Nanobody replacements against a Fibrobacterota response regulatory domain

The target is a response regulatory domain-containing protein from Fibrobacterota: MATILIIDDDEQFNLMMKTALEVKGYEVETASNGREAKTLYQNKKYDVIVTDIIMPDVDGYEVILDLRRMGMSDRTIAVSAGGRTAADDYLLTAKHFDVAVTFNKPIDIQQFREKVEEIIKSHQ

The starting binder is a nanobody, numbered sequentially rather than by an antibody scheme: QVQLVETGGGLVQPGGSLRLSCTASGFTFSRYSMTWYRQAPGKQRELVAVIISDGSYSNYTDSVRGRFTISRDNTKNMVYLQMNSLKPEDTAVYYCNVVALESWGQGTQVTVSS

The predicted pose of the binder on its target:
Amino acid sequence: MATILIIDDDEQFNLMMKTALEVKGYEVETASNGREAKTLYQNKKYDVIVTDIIMPDVDGYEVILDLRRMGMSDRTIAVSAGGRTAADDYLLTAKHFDVAVTFNKPIDIQQFREKVEEIIKSHQ
Amino acid sequence: QVQLVETGGGLVQPGGSLRLSCTASGFTFSRYSMTWYRQAPGKQRELVAVIISDGSYSNYTDSVRGRFTISRDNTKNMVYLQMNSLKPEDTAVYYCNVVALESWGQGTQVTVSS
Repeated sequence: MATILIIDDDEQFNLMMKTALEVKGYEVETASNGREAKTLYQNKKYDVIVTDIIMPDVDGYEVILDLRRMGMSDRTIAVSAGGRTAADDYLLTAKHFDVAVTFNKPIDIQQFREKVEEIIKSHQ
Repeated sequence: QVQLVETGGGLVQPGGSLRLSCTASGFTFSRYSMTWYRQAPGKQRELVAVIISDGSYSNYTDSVRGRFTISRDNTKNMVYLQMNSLKPEDTAVYYCNVVALESWGQGTQVTVSS
């Protein structure tokens, strides 16, 4: 059973994504900030890690770079909302750090599920 | 109030060097990643470099790797960009950014021209 970690300070987003993935049989855990997330991914191996970029304190760049050091970039999905700053700038930066795929919010759930499945299959 | 003030821009010949500084205030600087972006006239703003909160890891866009160095001093609330071997295509306004707070500085102009 594949295990997924979702990192976002938006509790509604976390619940929505968790529900959408659990329906497909994945085991899903959530973290509401990067510090909590670090504790989780340092102590458990996840098949996919999904992180928002814009989060207070430990932001998504810190998470992405930490995961890159751990050799987990190809299991990492970055997400961001457009906001007043261009979400494309932040997601383009995440691509430079070799994340597997990026998504703008709002997320197309079907495309997202397909990418999660691709990542899991590519690692066995 | 979050404030980011960039300094150190100017006119320099190709092959020259500049050091940009960004002074930060209004937040706990040592808890945040810092990023340099640049924007040339008529072009999209693009990543230059990023450094994580404790300064132990940094990364760069390919076009500047090996020529630019990002660094930070958490005791002075400063982030720096040392730019060596400057090329005309490095001409842009350079911005300091705190992504987690969606905060940008006013920018400093760098012009590389003979």

All structures and binding outcomes here are computed predictions, not measurements.

1. Is A100N, in the binder's CDR3, bad news for binding? Prediction: yes, binding suffers. A100 rests against target D59, whereas the asparagine variant has no reliable pose. A larger polar group may fit poorly beside this target loop. The starting design remains the incumbent, the best so far.

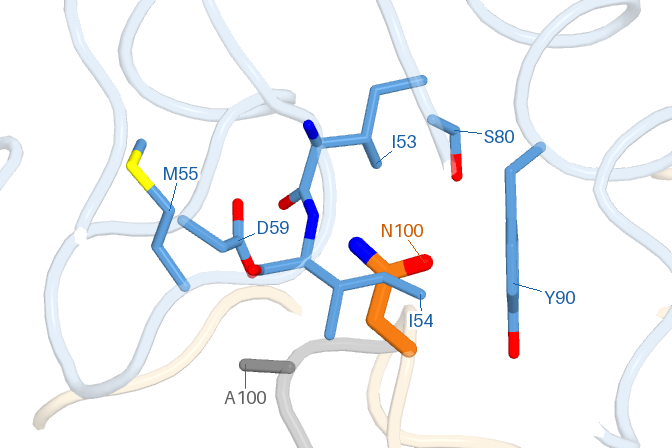
A100N laid onto the earlier pose near target I54, M55 and D59, with the old side chain gray, the new one orange and target residues blue. In every panel, a dashed line is a polar contact in that particular model; the text counts only contacts that most of the models share.

2. Does Y57Q, in CDR2, compromise recognition of the target? Prediction: no, recognition improves greatly. The tyrosine lies against target L65 and R69 and hydrogen-bonds to R68. Glutamine keeps the R69 contact and hydrogen-bonds to target D66 instead, so a slimmer, neutral polar group may suit this charged helix. Elsewhere, binder R45 gains a salt bridge to target D89, while binder S33 and S53 each lose a hydrogen bond to target E62. Y57Q enters the incumbent.

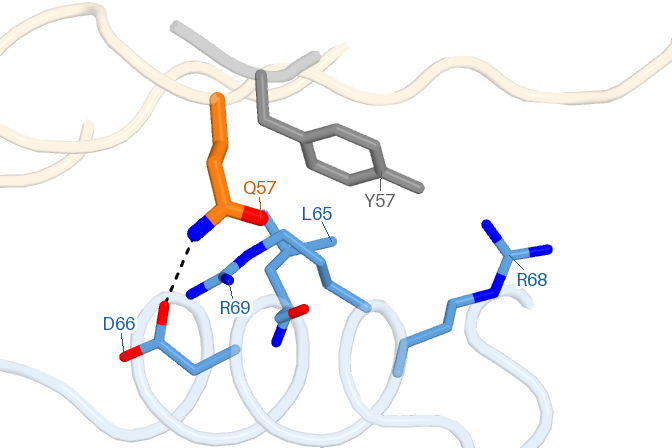
Y57Q beside target L65, D66, R68 and R69.

3. Does A100G help or harm binding? Prediction: it harms binding severely. In the incumbent, A100 only grazes target I54, M55 and D59, yet with glycine the complex cannot be placed reliably. Such light contacts do not explain so large a drop. Alanine stays.

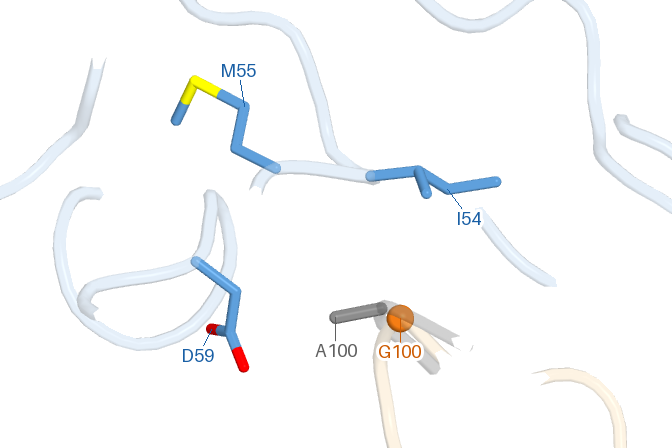
A100G beside target I54, M55 and D59.

4. What is the binding outcome of Y32R+S53I+V99A, one replacement in each CDR? Prediction: greatly impaired binding. In the incumbent, Y32 sits against target P56, S53 hydrogen-bonds to target E62, and V99 nestles against target Y61 and Y90. The set removes a ring, a hydroxyl partner for E62 and some hydrophobic bulk, and no dependable pose emerges. No single replacement can be blamed, and none is kept.

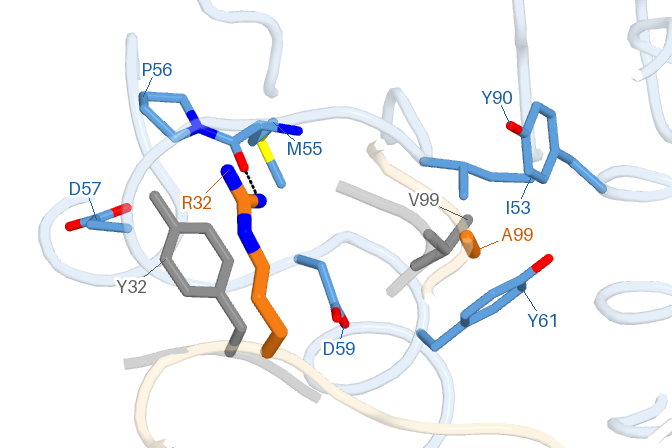
V99A and Y32R among target P56, D57, Y61 and Y90.

5. Is the E102D version, altered in CDR3, a better binder than the incumbent? Prediction: no, they are about on par. Both acids touch target I54 and Y90, and the shorter aspartate adds a hydrogen bond to Y90. Binder N97 also bonds to that tyrosine, and binder Y37 and R45 settle against target D89. The extra contacts bring no clear advantage, so E102 stays.

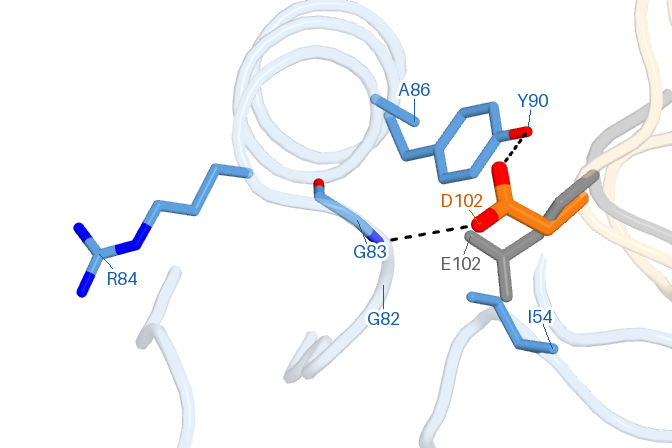
E102D near target I54, A86 and Y90.

6. Can Y32M+S33I+S53R, in CDR1 and CDR2, be introduced without losing binding? Prediction: no, binding likely drops steeply. The incumbent's Y32 touches target P56, while its S33 and S53 hydrogen-bond to target D59 and E62, respectively. The variant has no trustworthy pose. Small hydroxyls may suit these acids better than bulky groups do, but the three effects cannot be separated. The incumbent stands.

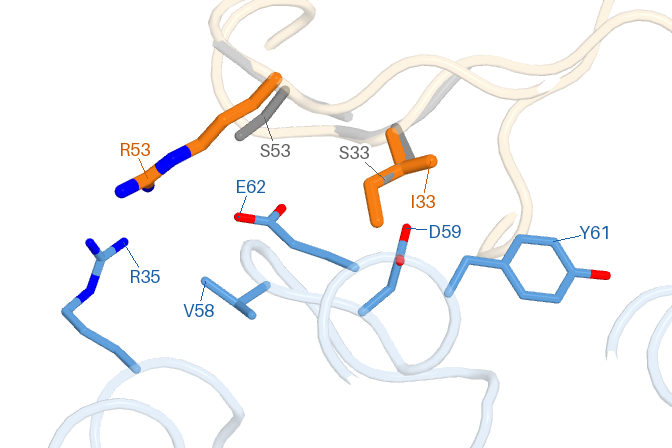
S53R and S33I laid onto the earlier pose near target R35, D59 and E62.

7. Is Q57E bad news for binding? Prediction: yes, binding suffers badly. Glutamate forms a salt bridge with target R69 but gives up glutamine's hydrogen bond to target D66. Binder L47 also leaves target F97, and binder N59 leaves target L65. Glutamate lacks the amide's hydrogen-bond donor and may be repelled by D66, which could outweigh the new bridge. Q57 stays.

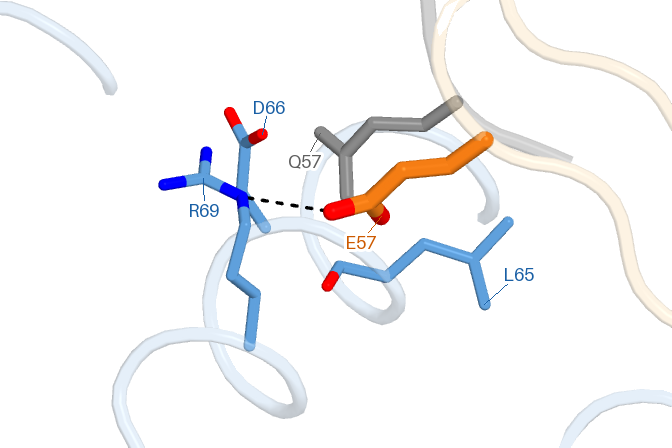
Q57E beside target L65, D66 and R69.

8. Does Y32N, in CDR1, compromise recognition? Prediction: yes, recognition is compromised. Tyrosine lies against target P56, whereas asparagine merely brushes target D57. An aromatic ring offers proline a broad surface, which a short amide probably cannot replace. The incumbent keeps Y32.

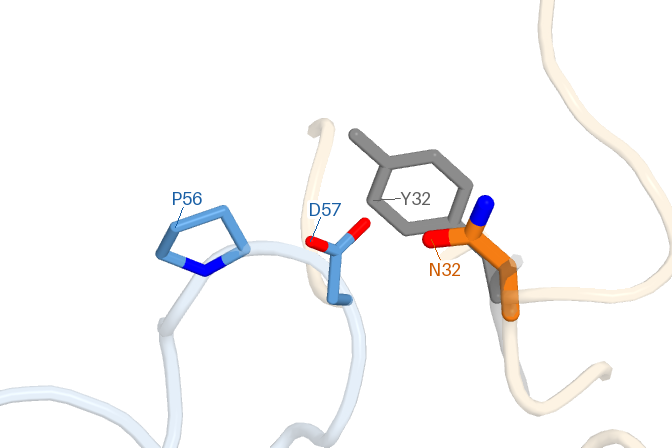
Y32N beside target P56 and D57.

9. Does S33Y help or harm binding? Prediction: it does great harm. Serine hydrogen-bonds to target D59, and the tyrosine variant yields no reliable pose. Both residues carry a hydroxyl, so the trouble is probably the ring's size and reach. S33 is retained.

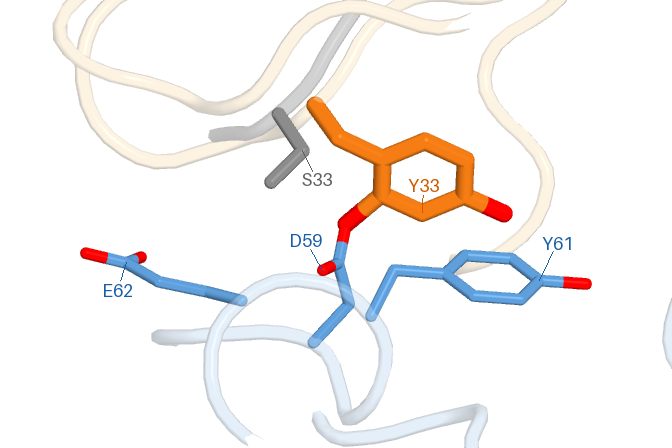
S33Y among target D59, Y61 and E62.

10. What is the binding outcome of Y32N+V50Y+V99I, spread across the CDRs? Prediction: greatly impaired binding. Binder position 32 loses target P56 and finds no lasting partner. Y50 keeps valine's contacts with target Y61 and F97, reaches L65, and hydrogen-bonds to D59 and the E62 backbone. I99 touches target Y61 and Y90 as valine does, but binder S53 loses its bond to target E62. Y32N is unfavorable alone, while the other replacements' shares are unknown. None is carried forward.

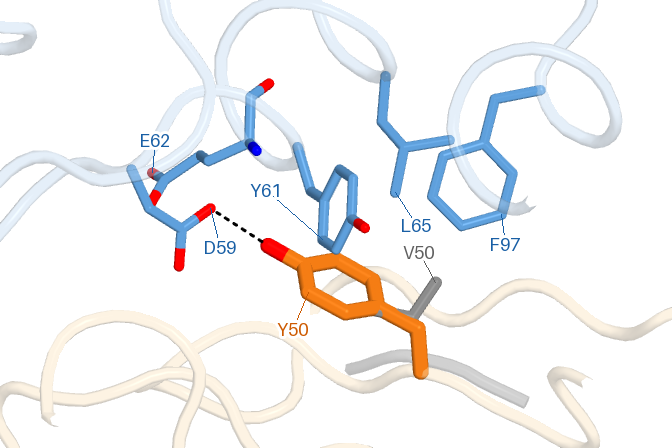
V50Y among target D59, Y61, E62, L65 and F97.

11. Is the Q57F version a better binder than the incumbent? Prediction: no, it is a far poorer one. Glutamine bonds to target D66 and touches R69, whereas phenylalanine has no polar group to offer, and its pose is uncertain. Together with the tyrosine and glutamate results, this suggests a preference for a flexible, uncharged polar side chain. Q57 remains.

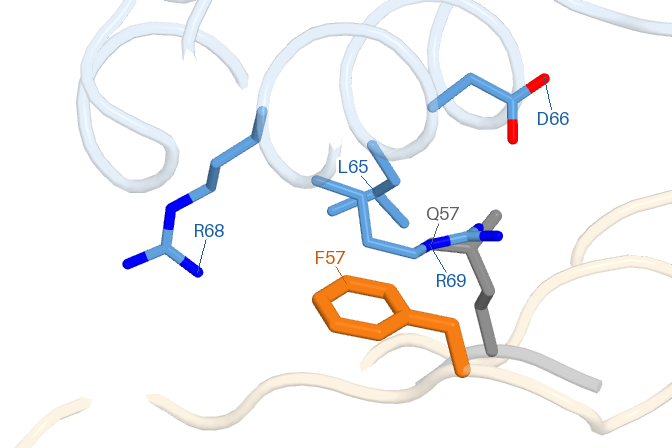
Q57F beside target L65, D66, R68 and R69.

12. Can N59D, in CDR2, be introduced without losing binding? Prediction: yes, binding should hold about steady. Asparagine touches target L65 and F97. Aspartate keeps F97 but trades L65 for a salt bridge with target R68, and binder R65 no longer sits near that like-charged arginine. The electrostatic gain may simply offset the lost packing. The incumbent keeps N59.

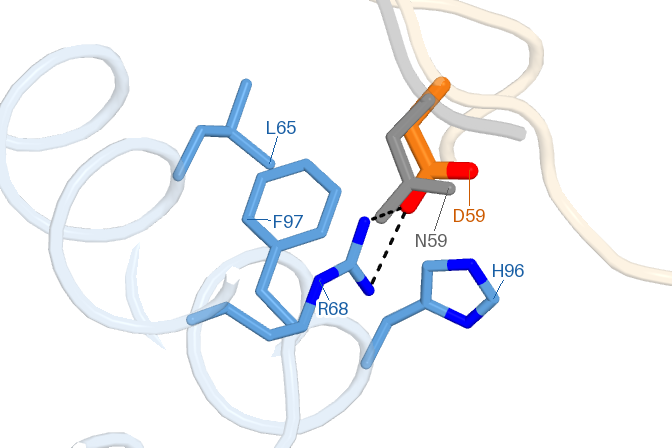
N59D near target L65, R68, H96 and F97.

13. Is I52T+A100G+E102D, in CDR2 and CDR3, bad news for binding? Prediction: no, binding rises. T52 keeps isoleucine's contact with target E62 but loses L65, G100 skims the target's I54 to D59 loop, and D102 adds a hydrogen bond to target Y90. Binder Y32 and S53 gain backbone-mediated hydrogen bonds with target D57 and E62, respectively, while binder N59 loses target L65. Alone, A100G is strongly unfavorable and E102D neutral, so the replacements' effects seem to depend on context. I52T is never tested alone. All three enter the incumbent.

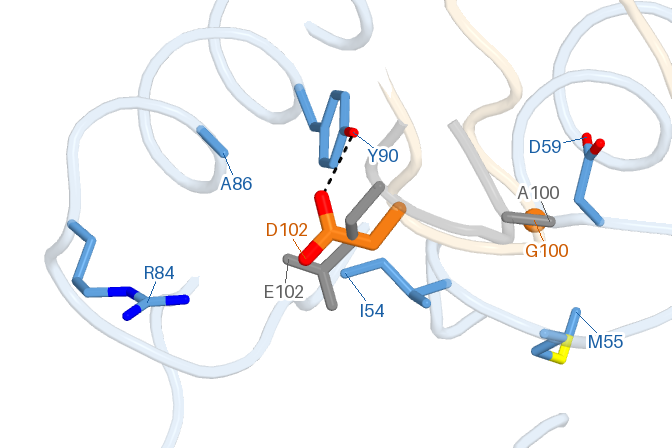
E102D and A100G near target I54, M55, D59 and Y90.

14. Does G100Y compromise recognition? Prediction: yes, severely. Tyrosine presses against target I54, M55 and P56, which glycine only skims, but binder Y32 loses its hold on target P56 and D57, including the backbone hydrogen bond. The new ring appears to displace a more useful neighbor. G100 stays.

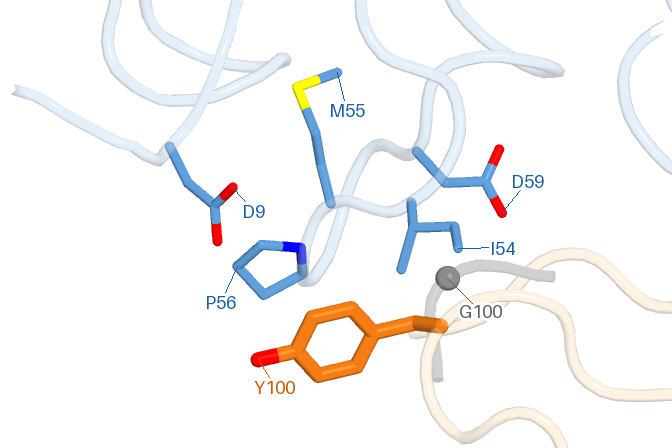
G100Y beside target I54, M55, P56 and D59.

15. Does N59P help or harm binding? Prediction: it helps. The incumbent's asparagine touches only target F97, while proline touches both L65 and F97. Binder V50 also gains contact with target Y61, and binder W104 with target D89. Proline's nonpolar ring plausibly suits this hydrophobic patch and may also steady the backbone. N59P joins the incumbent.

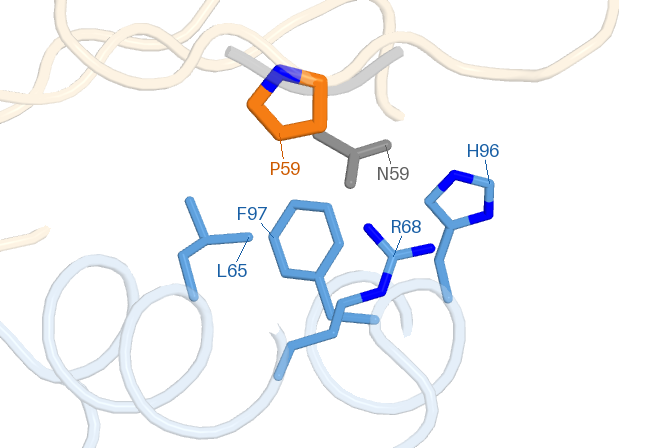
N59P near target L65, R68, H96 and F97.

16. What is the binding outcome of P59S? Prediction: impaired binding. Serine keeps target F97 and hydrogen-bonds to R68 but lets go of L65, and binder V50 loses target Y61. As with aspartate here, a polar link to R68 brings no net gain, suggesting that nonpolar packing matters more. P59 is retained.

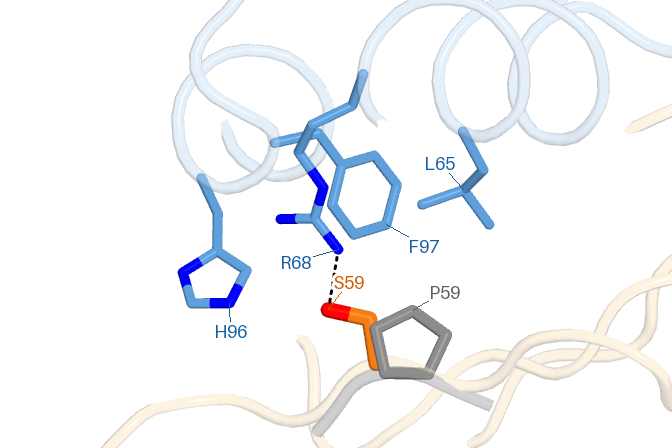
P59S near target L65, R68, H96 and F97.

17. Is the T52L+P59N+G100A version a better binder than the incumbent? Prediction: no, it is far poorer. L52 still touches target E62, N59 touches target L65 and F97 as proline does, and A100 rests on target D59. Elsewhere, binder R31, S33 and R45 lose packing against target D57, E62 and D89, respectively. Undoing N59P may contribute, but the contacts do not single out a cause. The incumbent is unchanged.

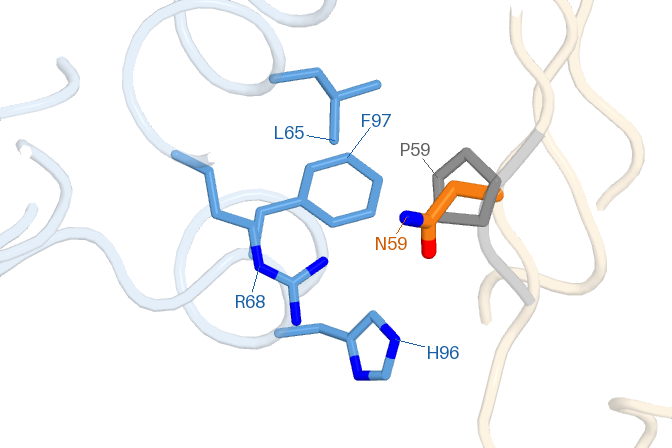
P59N near target L65, R68, H96 and F97.

The best design overall is the incumbent from step 15, carrying I52T+Y57Q+N59P+A100G+E102D. It has a confidently modelled interface and is predicted to bind far better than the start: QVQLVETGGGLVQPGGSLRLSCTASGFTFSRYSMTWYRQAPGKQRELVAVITSDGSQSPYTDSVRGRFTISRDNTKNMVYLQMNSLKPEDTAVYYCNVVGLDSWGQGTQVTVSS

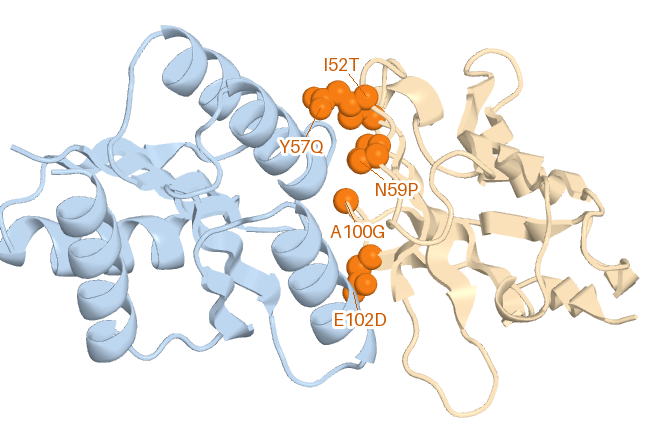
The final complex, with the target pale blue, the binder pale orange and side chains that differ from the start as orange spheres.

For this target, the predictions favor compact nonpolar side chains against its Y61, L65, Y90 and F97, supplied by binder V50, P59 and V99 alongside framework L47. They favor an aromatic ring at binder position 32 against target P56, and small hydroxyls at binder 33 and 53 for target D59 and E62. At binder 57, glutamine fares best, although in the final model it lies against target L65 and R69 without the D66 hydrogen bond. Binder T52, G100 and D102 are favored as a set.

The modelled interface also rests on binder positions never varied: Y37 hydrogen-bonds to target Y61 and T93, R45 forms a salt bridge with target D89, and N97 and W104 hydrogen-bond to target Y90.

The predictions argue against bulk at binder 33 or 100, an aromatic or acidic residue at 57, asparagine at 32, and glycine at 100 without its companion replacements. An added salt bridge or hydrogen bond is not expected to help reliably when it costs existing packing.